# Side-chain swaps in a minibinder against a Sphaerisporangium DUF5655 protein

A phenylalanine in a loop, just past a strand of alternating hydrophobic residues and arginines, marked the binding site on the DUF5655 domain-containing protein from Sphaerisporangium. The binder was a 94-residue minibinder. All structures and outcomes here came from computation, and none was measured experimentally.

Target sequence: MTGSISPDRQEGGGKADMAVTSDVVSQSTAAYYGTLLGGLNDGLRKHGIRGLVVRVIRLRLLFDDLGIPGYVSPELEVRGADNRLRATVTIVTGKSEPAYCVRPAGDAPQFLFPVEEGREALAYLVGTARDWQAAR

Starting binder: MRRRRRRRRLRLEVIIRTGRDDDGRPRASLRIILRMTDEDGEETVDVIDIPYRDLDRYLDRLKDRVRGDPQATRQLEALIKRLRRQLRLEDDDE

In silico complex, binder last:
């Protein structure tokens, strides 16, 4: 049904373990990851699900000109109709190809989908979005 | 042969989270990490999370903290100019 929008909602990012300790990646890597998350977000939009691809830039500002921004992996915030953060998607890379890391809000376990399994990542998010909206 | 100097140092790290919502409106928030090292080498670290709209108020408070120290004031003003320039560039890249 309809949800209420609350203006005092705290945005997630930048709290304890992600914003302070996140590794810097190259600009081209951040752009590539942003493209992957943008494609997933396009799929979410087609299913009426809100997503926000968030760029994360780390500036170290010293008196002397050290000025190259540090780029951190971007995030896709997935939100319910009530504008609550329901999941966060990042790209993780091990020794193999990159994967979507879907971290649902709350205590639910995270899931990894290799990037060639973007349809499966999308299907998972669409399926859980029905649960978000049906919860009563 | 090296000159020895005690130095106060300010370092400002800003983590900028930017994006656009479904209406195309920009959304931005900042984590600001101020590191200050005094002449004795002791470091203090302040971390604050603010929405972008609170940035000017925070920067004014920071200017008050360095009032009376011309070198720290110059450093802070240079850092603020660079921060504002970078924030304008991020807006233009949308």
């Amino acid at each position: 049904m309809t949800g209420s929008i609350s203006p005092d909602r705290q945005e997630g990012g930048g709290k304890a373990d992600m914003a302070v300790t996140s590794d810097v990646v190259s600009q081209s890597t951040a752009a590539y990851y942003g493209t992957l998350l943008g494609g997933l977000n396009d799929g979410l939009r087609k299913h009426g699900i809100r997503g926000l691809v968030v760029r994360v830039i780390r500036l170290r500002l010293l008196f002397d000109d050290l000025g190259i921004p540090g780029y951190v992996s971007p995030e896709l915030e997935v939100r319910g109709a009530d504008n609550r953060l329901r999941a966060t998607v990042t790209i993780v890379t091990g020794k193999s190809e990159p994967a979507y890391c879907v971290r649902p809000a709350g205590d639910a376990p995270q899931f990894l989908f290799p990037v060639e399994e973007g349809r499966e990542a999308l299907a998972y998010l669409v399926g859980t979005a029905r649960d978000w909206q049906a919860a009563r | 042969m090296r000159r020895r100097r005690r130095r106060r140092r300010l370092r400002l790290e800003v983590i900028i989270r930017t994006g656009r919502d479904d209406d195309g409106r920009p959304r931005a928030s900042l984590r600001i990490i101020l590191r200050m090292t005094d002449e004795d080498g002791e470091e203090t670290v302040d971390v604050i999370d603010i929405p972008y709209r609170d940035l000017d108020r925070y920067l004014d408070r920071l200017k008050d903290r360095v009032r009376g120290d011309p070198q720290a004031t110059r450093q802070l003003e240079a850092l603020i100019k660079r921060l504002r320039r970078q924030l304008r560039l991020e807006d233009d890249d949308e």

Initially, the binder's first strand formed backbone hydrogen bonds with target Arg55, Ile57, Leu59 and Leu61. Its second helix lay over the same stretch and reached target Phe63 and Pro69. Each trial altered the working design, the best binder so far, and was compared with it.

## Trial 1: E13G/L79W

E13G/L79W was computed to be unfavorable and gave no reliable pose. Binder Glu13, in the first strand, had formed a salt bridge with target Arg58, while helical Leu79 had packed against target Leu61 and Leu62. Glycine removed a charge and tryptophan added bulk, and either could have been responsible.

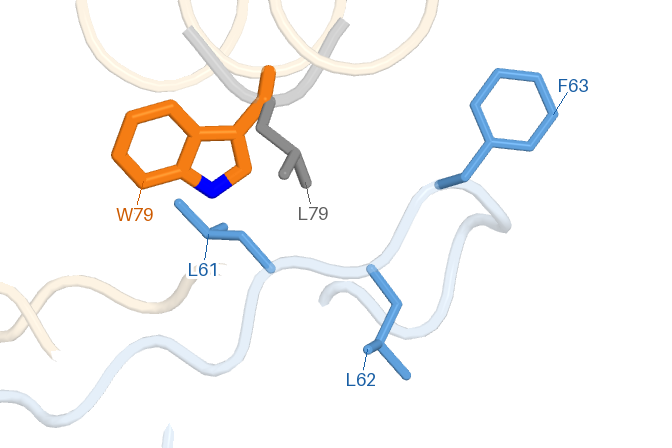
L79W is overlaid on the earlier pose near target Leu61, Leu62 and Phe63, with the old side chain gray, the new one orange and target residues blue. Only one of the repeated predictions is pictured each time, with dashes for its possible hydrogen bonds; the text counts only contacts that most of the models share.

## Trial 2: L12G/R27S

L12G/R27S was inferior by the score, and its placement was uncertain. Binder Leu12 had both hydrogen-bonded to and packed against target Leu61, whereas Arg27, in the second strand, had only grazed target Leu52. Glycine's flexibility and missing side chain plausibly weakened the strand pairing, although that swap was not isolated.

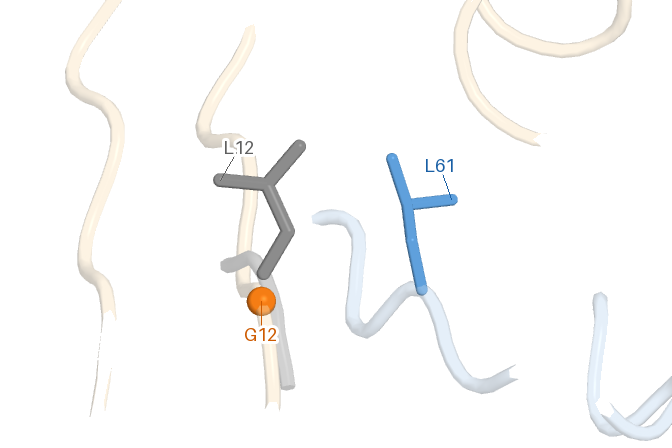
L12G is overlaid on the earlier pose beside target Leu61.

## Trial 3: E13Y/I15V

The E13Y/I15V variant was predicted to bind more weakly, with no dependable pose. Tyrosine could not reproduce the salt bridge from binder Glu13 to target Arg58, and valine shortened a side chain that had lightly touched target Val56, Ile57 and Arg58. Losing the charge was one possible cause.

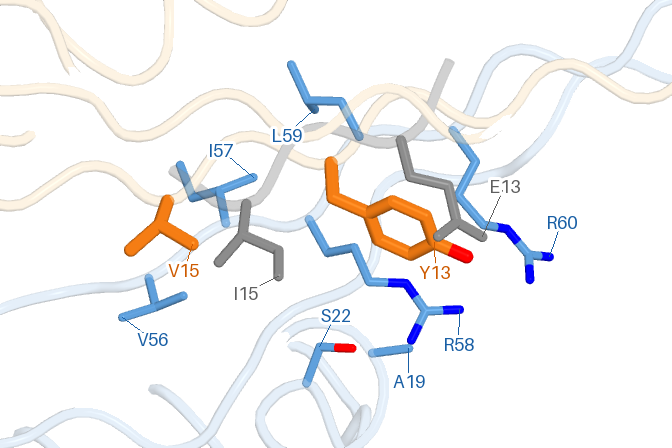
E13Y/I15V is shown with target Val56, Ile57, Arg58 and Arg60.

## Trial 4: I16A

I16A alone was expected to hurt, and the complex could not be modelled with confidence. Binder Ile16 had paired with the backbone of target Ile57 and packed against target Leu59. Alanine retains the backbone groups, so the loss probably reflected reduced hydrophobic packing or a less stable strand.

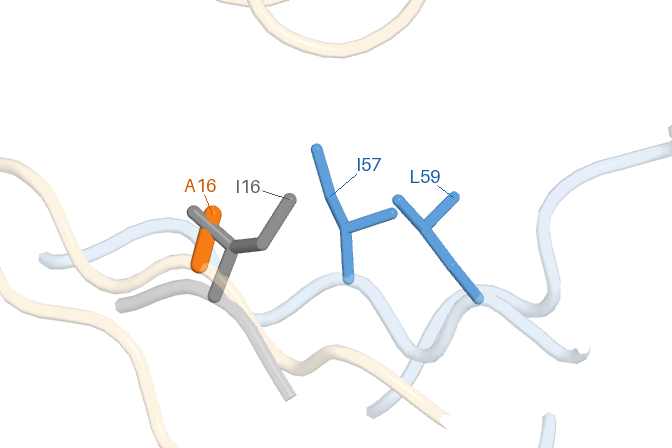
I16A is overlaid on the earlier pose near target Ile57 and Leu59.

## Trial 5: L79F

L79F left the score essentially unchanged. The pose shifted, and binder Phe79 contacted target Leu59, Arg60, Leu61 and Leu66, where leucine had met Leu61 and Leu62. Binder Leu83 gained packing against target Leu59, as did binder Gln86 against target Ile57. The ring was apparently accommodated without net benefit, and Leu79 stayed.

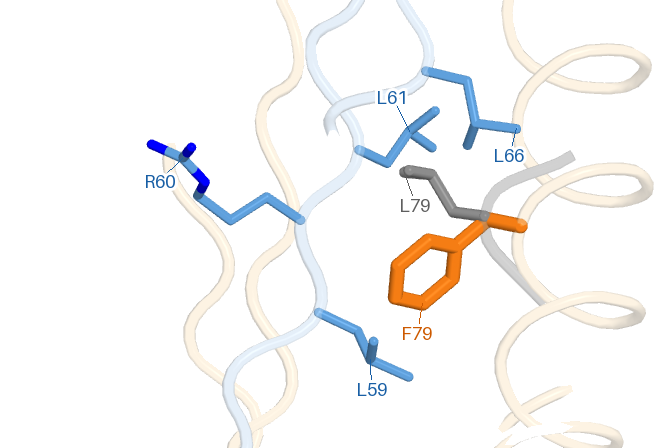
L79F is shown with target Leu59, Arg60, Leu61 and Leu66, the old binder overlaid on the new pose.

## Trial 6: L83F/E90F

L83F/E90F was computed to be unfavorable, leaving the binding mode unresolved. In the binder helix, Leu83 had rested on target Leu61, and Glu90 had contacted target Ile57 and formed a salt bridge with target Arg55. One or both rings may have crowded the helix against the target strand.

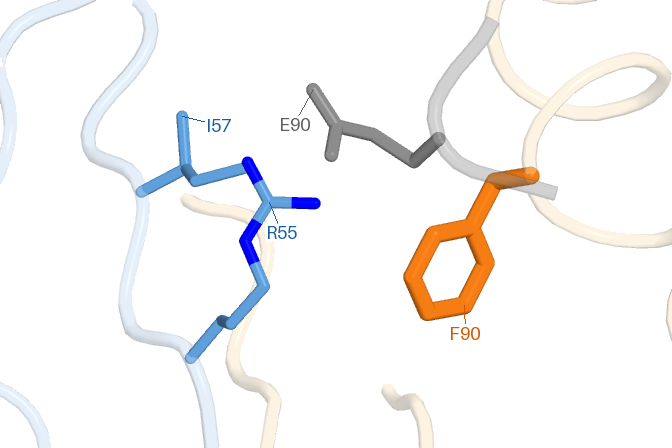
E90F is overlaid on the earlier pose near target Arg55 and Ile57.

## Trial 7: Q86F/E90L

Q86F/E90L was predicted to bind more tightly and became the working design. Binder Phe86 kept glutamine's contacts with target Leu59 and Pro69 and also reached Ile57. Binder Leu90 still packed against target Ile57 but gave up the salt bridge to Arg55. Nonpolar side chains likely suited this hydrophobic patch better, though neither swap could be credited alone.

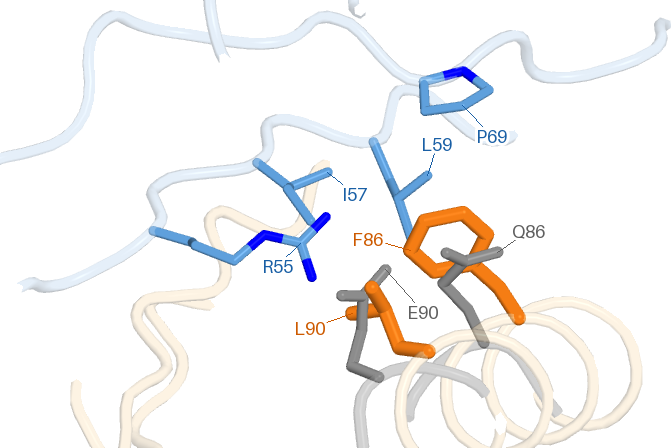
Q86F/E90L is shown with target Arg55, Ile57, Leu59 and Pro69.

## Trial 8: Q75E

Q75E was computed to be about neutral and was not kept. Glutamate in the binder helix lay against target Phe63 as glutamine had, suggesting that this contact relied on their shared shape more than on charge.

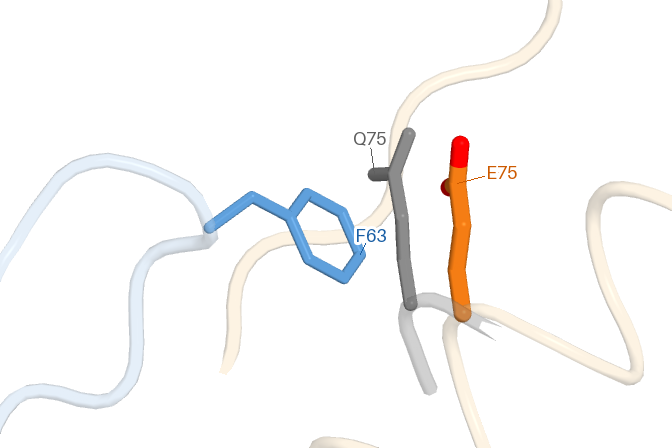
Q75E is shown beside target Phe63.

## Trial 9: R31T

R31T was superior by the score and was carried forward. Binder Arg31, in the second strand, had made no consistent target contact, and threonine only brushed target Asp17. Nearby, binder Ile15 gained packing against target Ala19, while binder Arg17 settled against target Glu75 and lost its salt bridge to Glu77. The benefit may have been indirect, since threonine is compact and favors strands.

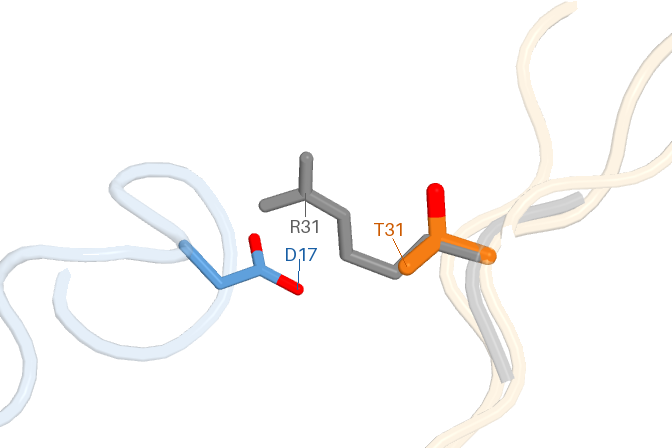
R31T is shown near target Asp17, with the old binder overlaid on the new pose.

## Trial 10: E13W/R17V

E13W/R17V was expected to hurt severely, and no trustworthy pose emerged. Binder Glu13 had formed salt bridges with target Arg58 and Arg60. Binder Arg17 had paired with target Glu75 while lying across Val54 and Val56. Both replacements were uncharged, so the strand probably suffered from losing its charge complementarity.

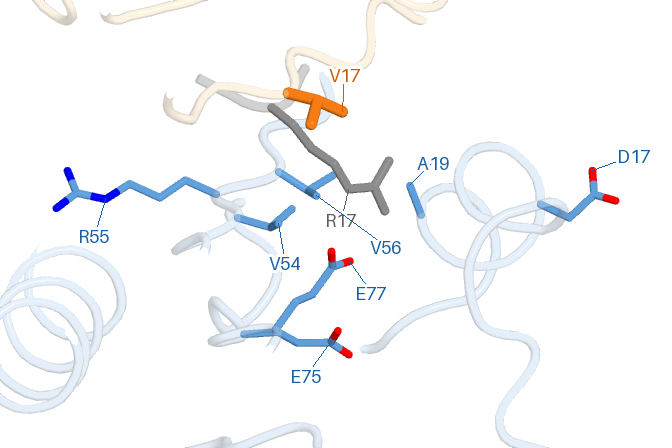
R17V is shown with target Val54, Val56, Glu75 and Glu77.

## Trial 11: L83Y/E94N

L83Y/E94N was computed to be strongly unfavorable. Binder Leu83 had lightly touched target Leu59 and Leu61, and tyrosine grazed only Leu61. At the binder's terminus, Asn94 brushed target Arg55, where glutamate had lacked a steady partner. Binder Glu13 lost its hold on target Arg58, and binder Leu79 lost target Leu62, suggesting that the disturbance spread across the interface.

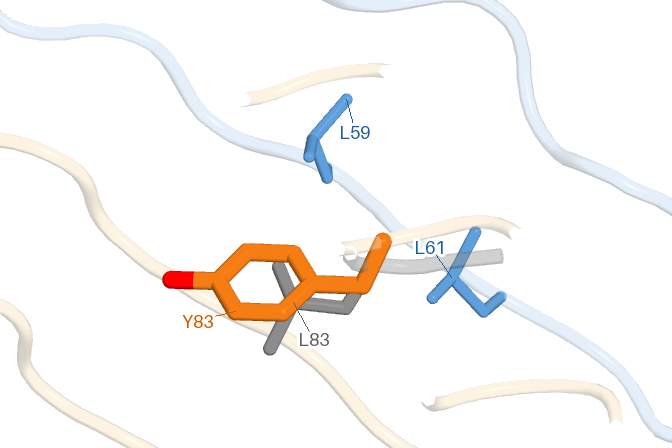
L83Y is shown with target Leu59 and Leu61.

## Trial 12: Q75E

On the updated working design, Q75E again made little predicted difference and was set aside. Packing against target Phe63 persisted, although binder Arg82 no longer packed against target Asp65.

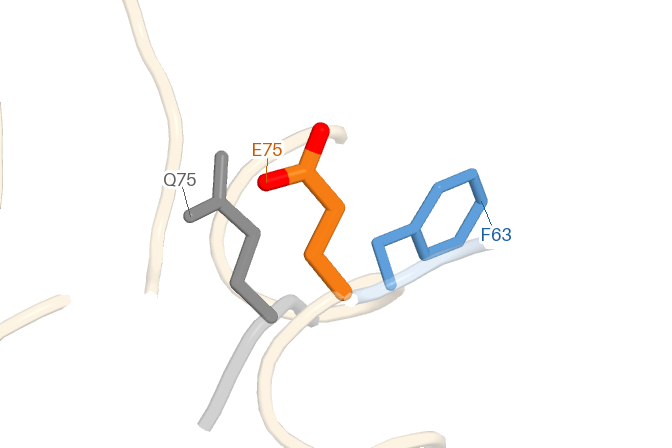
Q75E is shown next to target Phe63.

## Trial 13: T31K/Q75V

T31K/Q75V was far inferior by the score, without a credible pose. Lysine restored a long, positive side chain at binder position 31, where threonine, close to target Asp17, had outperformed arginine. Valine placed a short, helix-disfavoring residue where binder Gln75 had met target Phe63. Either could have contributed.

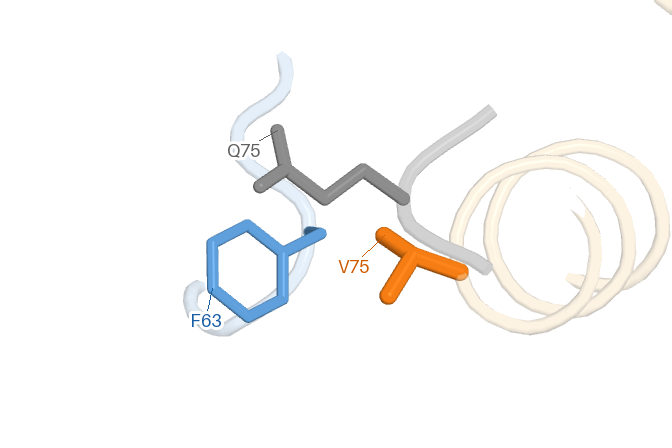
Q75V is overlaid on the earlier pose beside target Phe63.

## Trial 14: R11K

R11K was expected neither to help nor to hurt, and Arg11 was retained. Lysine in the binder's first strand packed against target Leu62 as arginine had, presumably through its similar aliphatic stem. Packing between binder Arg82 and target Asp65 was lost.

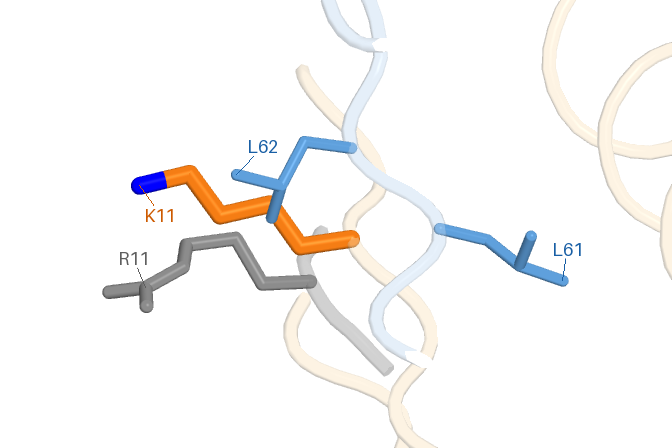
R11K is shown with target Leu61 and Leu62.

## Trial 15: L10F/F86H

L10F/F86H scored about level with the working design and was not adopted. Binder position 10 remained peripheral, grazing target Phe63 instead of Leu62. Binder His86 kept target Leu59 and Pro69, lost Ile57, and hydrogen-bonded to the backbone of Gly67. Binder Ile16 gained packing against target Leu59, while binder Arg82 lost packing against target Asp65. These changes may have offset one another.

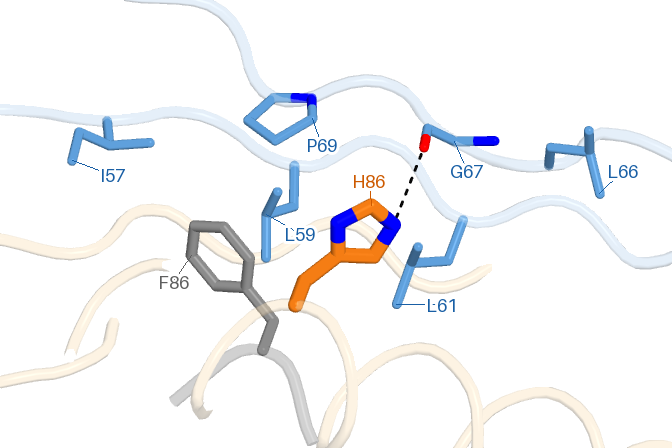
F86H is shown with target Ile57, Leu59, Gly67 and Pro69.

## Trial 16: T18N/I33V

T18N/I33V was predicted to bind much more weakly. Binder Asn18 preserved the backbone hydrogen bond to target Arg55, while Val33, in the second strand, lost isoleucine's slight contact with target Val20. Binder Asp22 and Arg27 gained contacts with target Arg45 and Leu52, respectively, but the Glu13 salt bridge to target Arg58 and Arg82 packing against target Asp65 disappeared. Asparagine's low strand propensity may have mattered, as the contacts did not fully explain so large a drop.

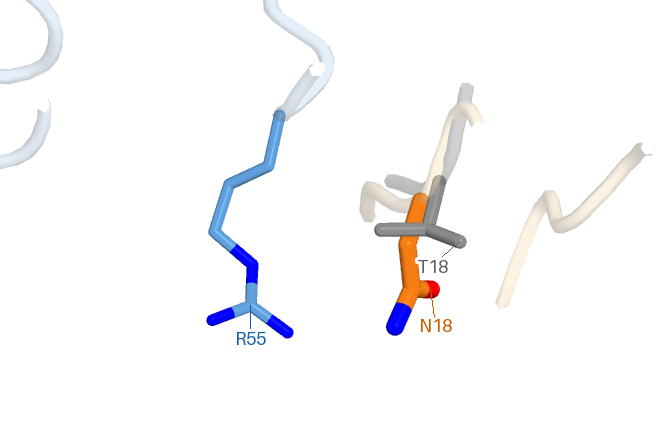
T18N is shown beside target Arg55.

## Trial 17: R27V/R82Q

R27V/R82Q was computed to be favorable and was kept. Binder Arg27 had sat near the like-charged target Arg79, whereas valine packed against target Leu52. Helical Arg82 had hydrogen-bonded to the backbone of target Leu62, Phe63 and Asp65. Glutamine bonded to Leu62, Asp65 and Gly67, without arginine's packing against Asp64 and Asp65. Binder Asp22 switched its salt bridge from target Arg50 to Arg45. Relieved repulsion and a closer fit to the loop were both plausible contributors.

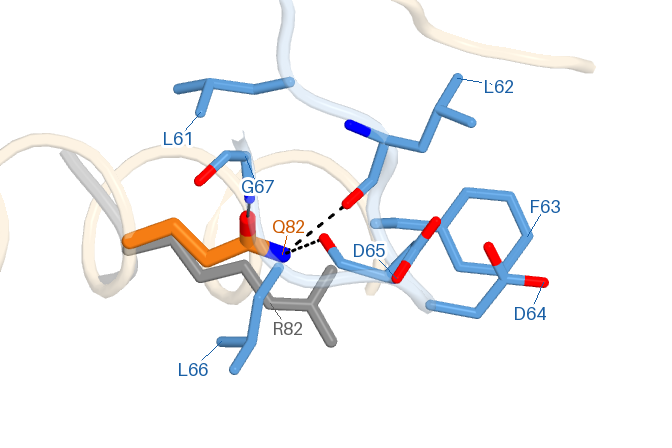
R82Q is shown with the target loop from Leu62 to Gly67.

## The final design and what the target favored

The best design overall combined R27V/R31T/R82Q/Q86F/E90L. It was far superior to the start by the score, and its interface was predicted with confidence.

Final binder: MRRRRRRRRLRLEVIIRTGRDDDGRPVASLTIILRMTDEDGEETVDVIDIPYRDLDRYLDRLKDRVRGDPQATRQLEALIKQLRRFLRLLDDDE

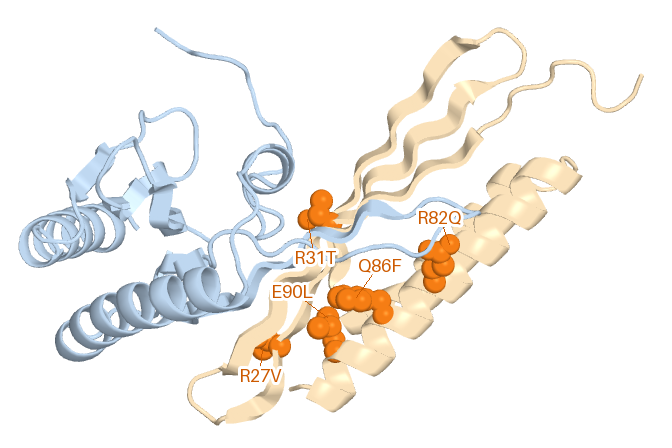
The final complex is shown with the target pale blue, the binder pale orange and side chains differing from the start as orange spheres.

The predictions favored a binder strand paired with target Arg55 through Leu61 by way of Leu12, Val14, Ile16 and Thr18. The charged side chains between them complemented the target, with binder Glu13 facing Arg58 and Arg60, and binder Arg17 facing Glu75. In the second strand, compact, uncharged residues were preferred at positions 27 and 31, against target Leu52 and Ala16.

On the binder helix, the predictions favored leucines at 79, 83 and 90 and a ring at 86, covering target Ile57, Leu59, Leu61 and Pro69. Gln82 supplied hydrogen bonds to the target loop's backbone. Conservative swaps were tolerated at binder positions 11 and 75, as was phenylalanine at 79.

The clearest change to avoid was trimming binder Ile16 to alanine. Variants that replaced Glu13 or Arg17, put glycine at 12 or asparagine at 18, or placed an aromatic ring at 83 were also disfavored, although each carried a second swap that may have shared the blame.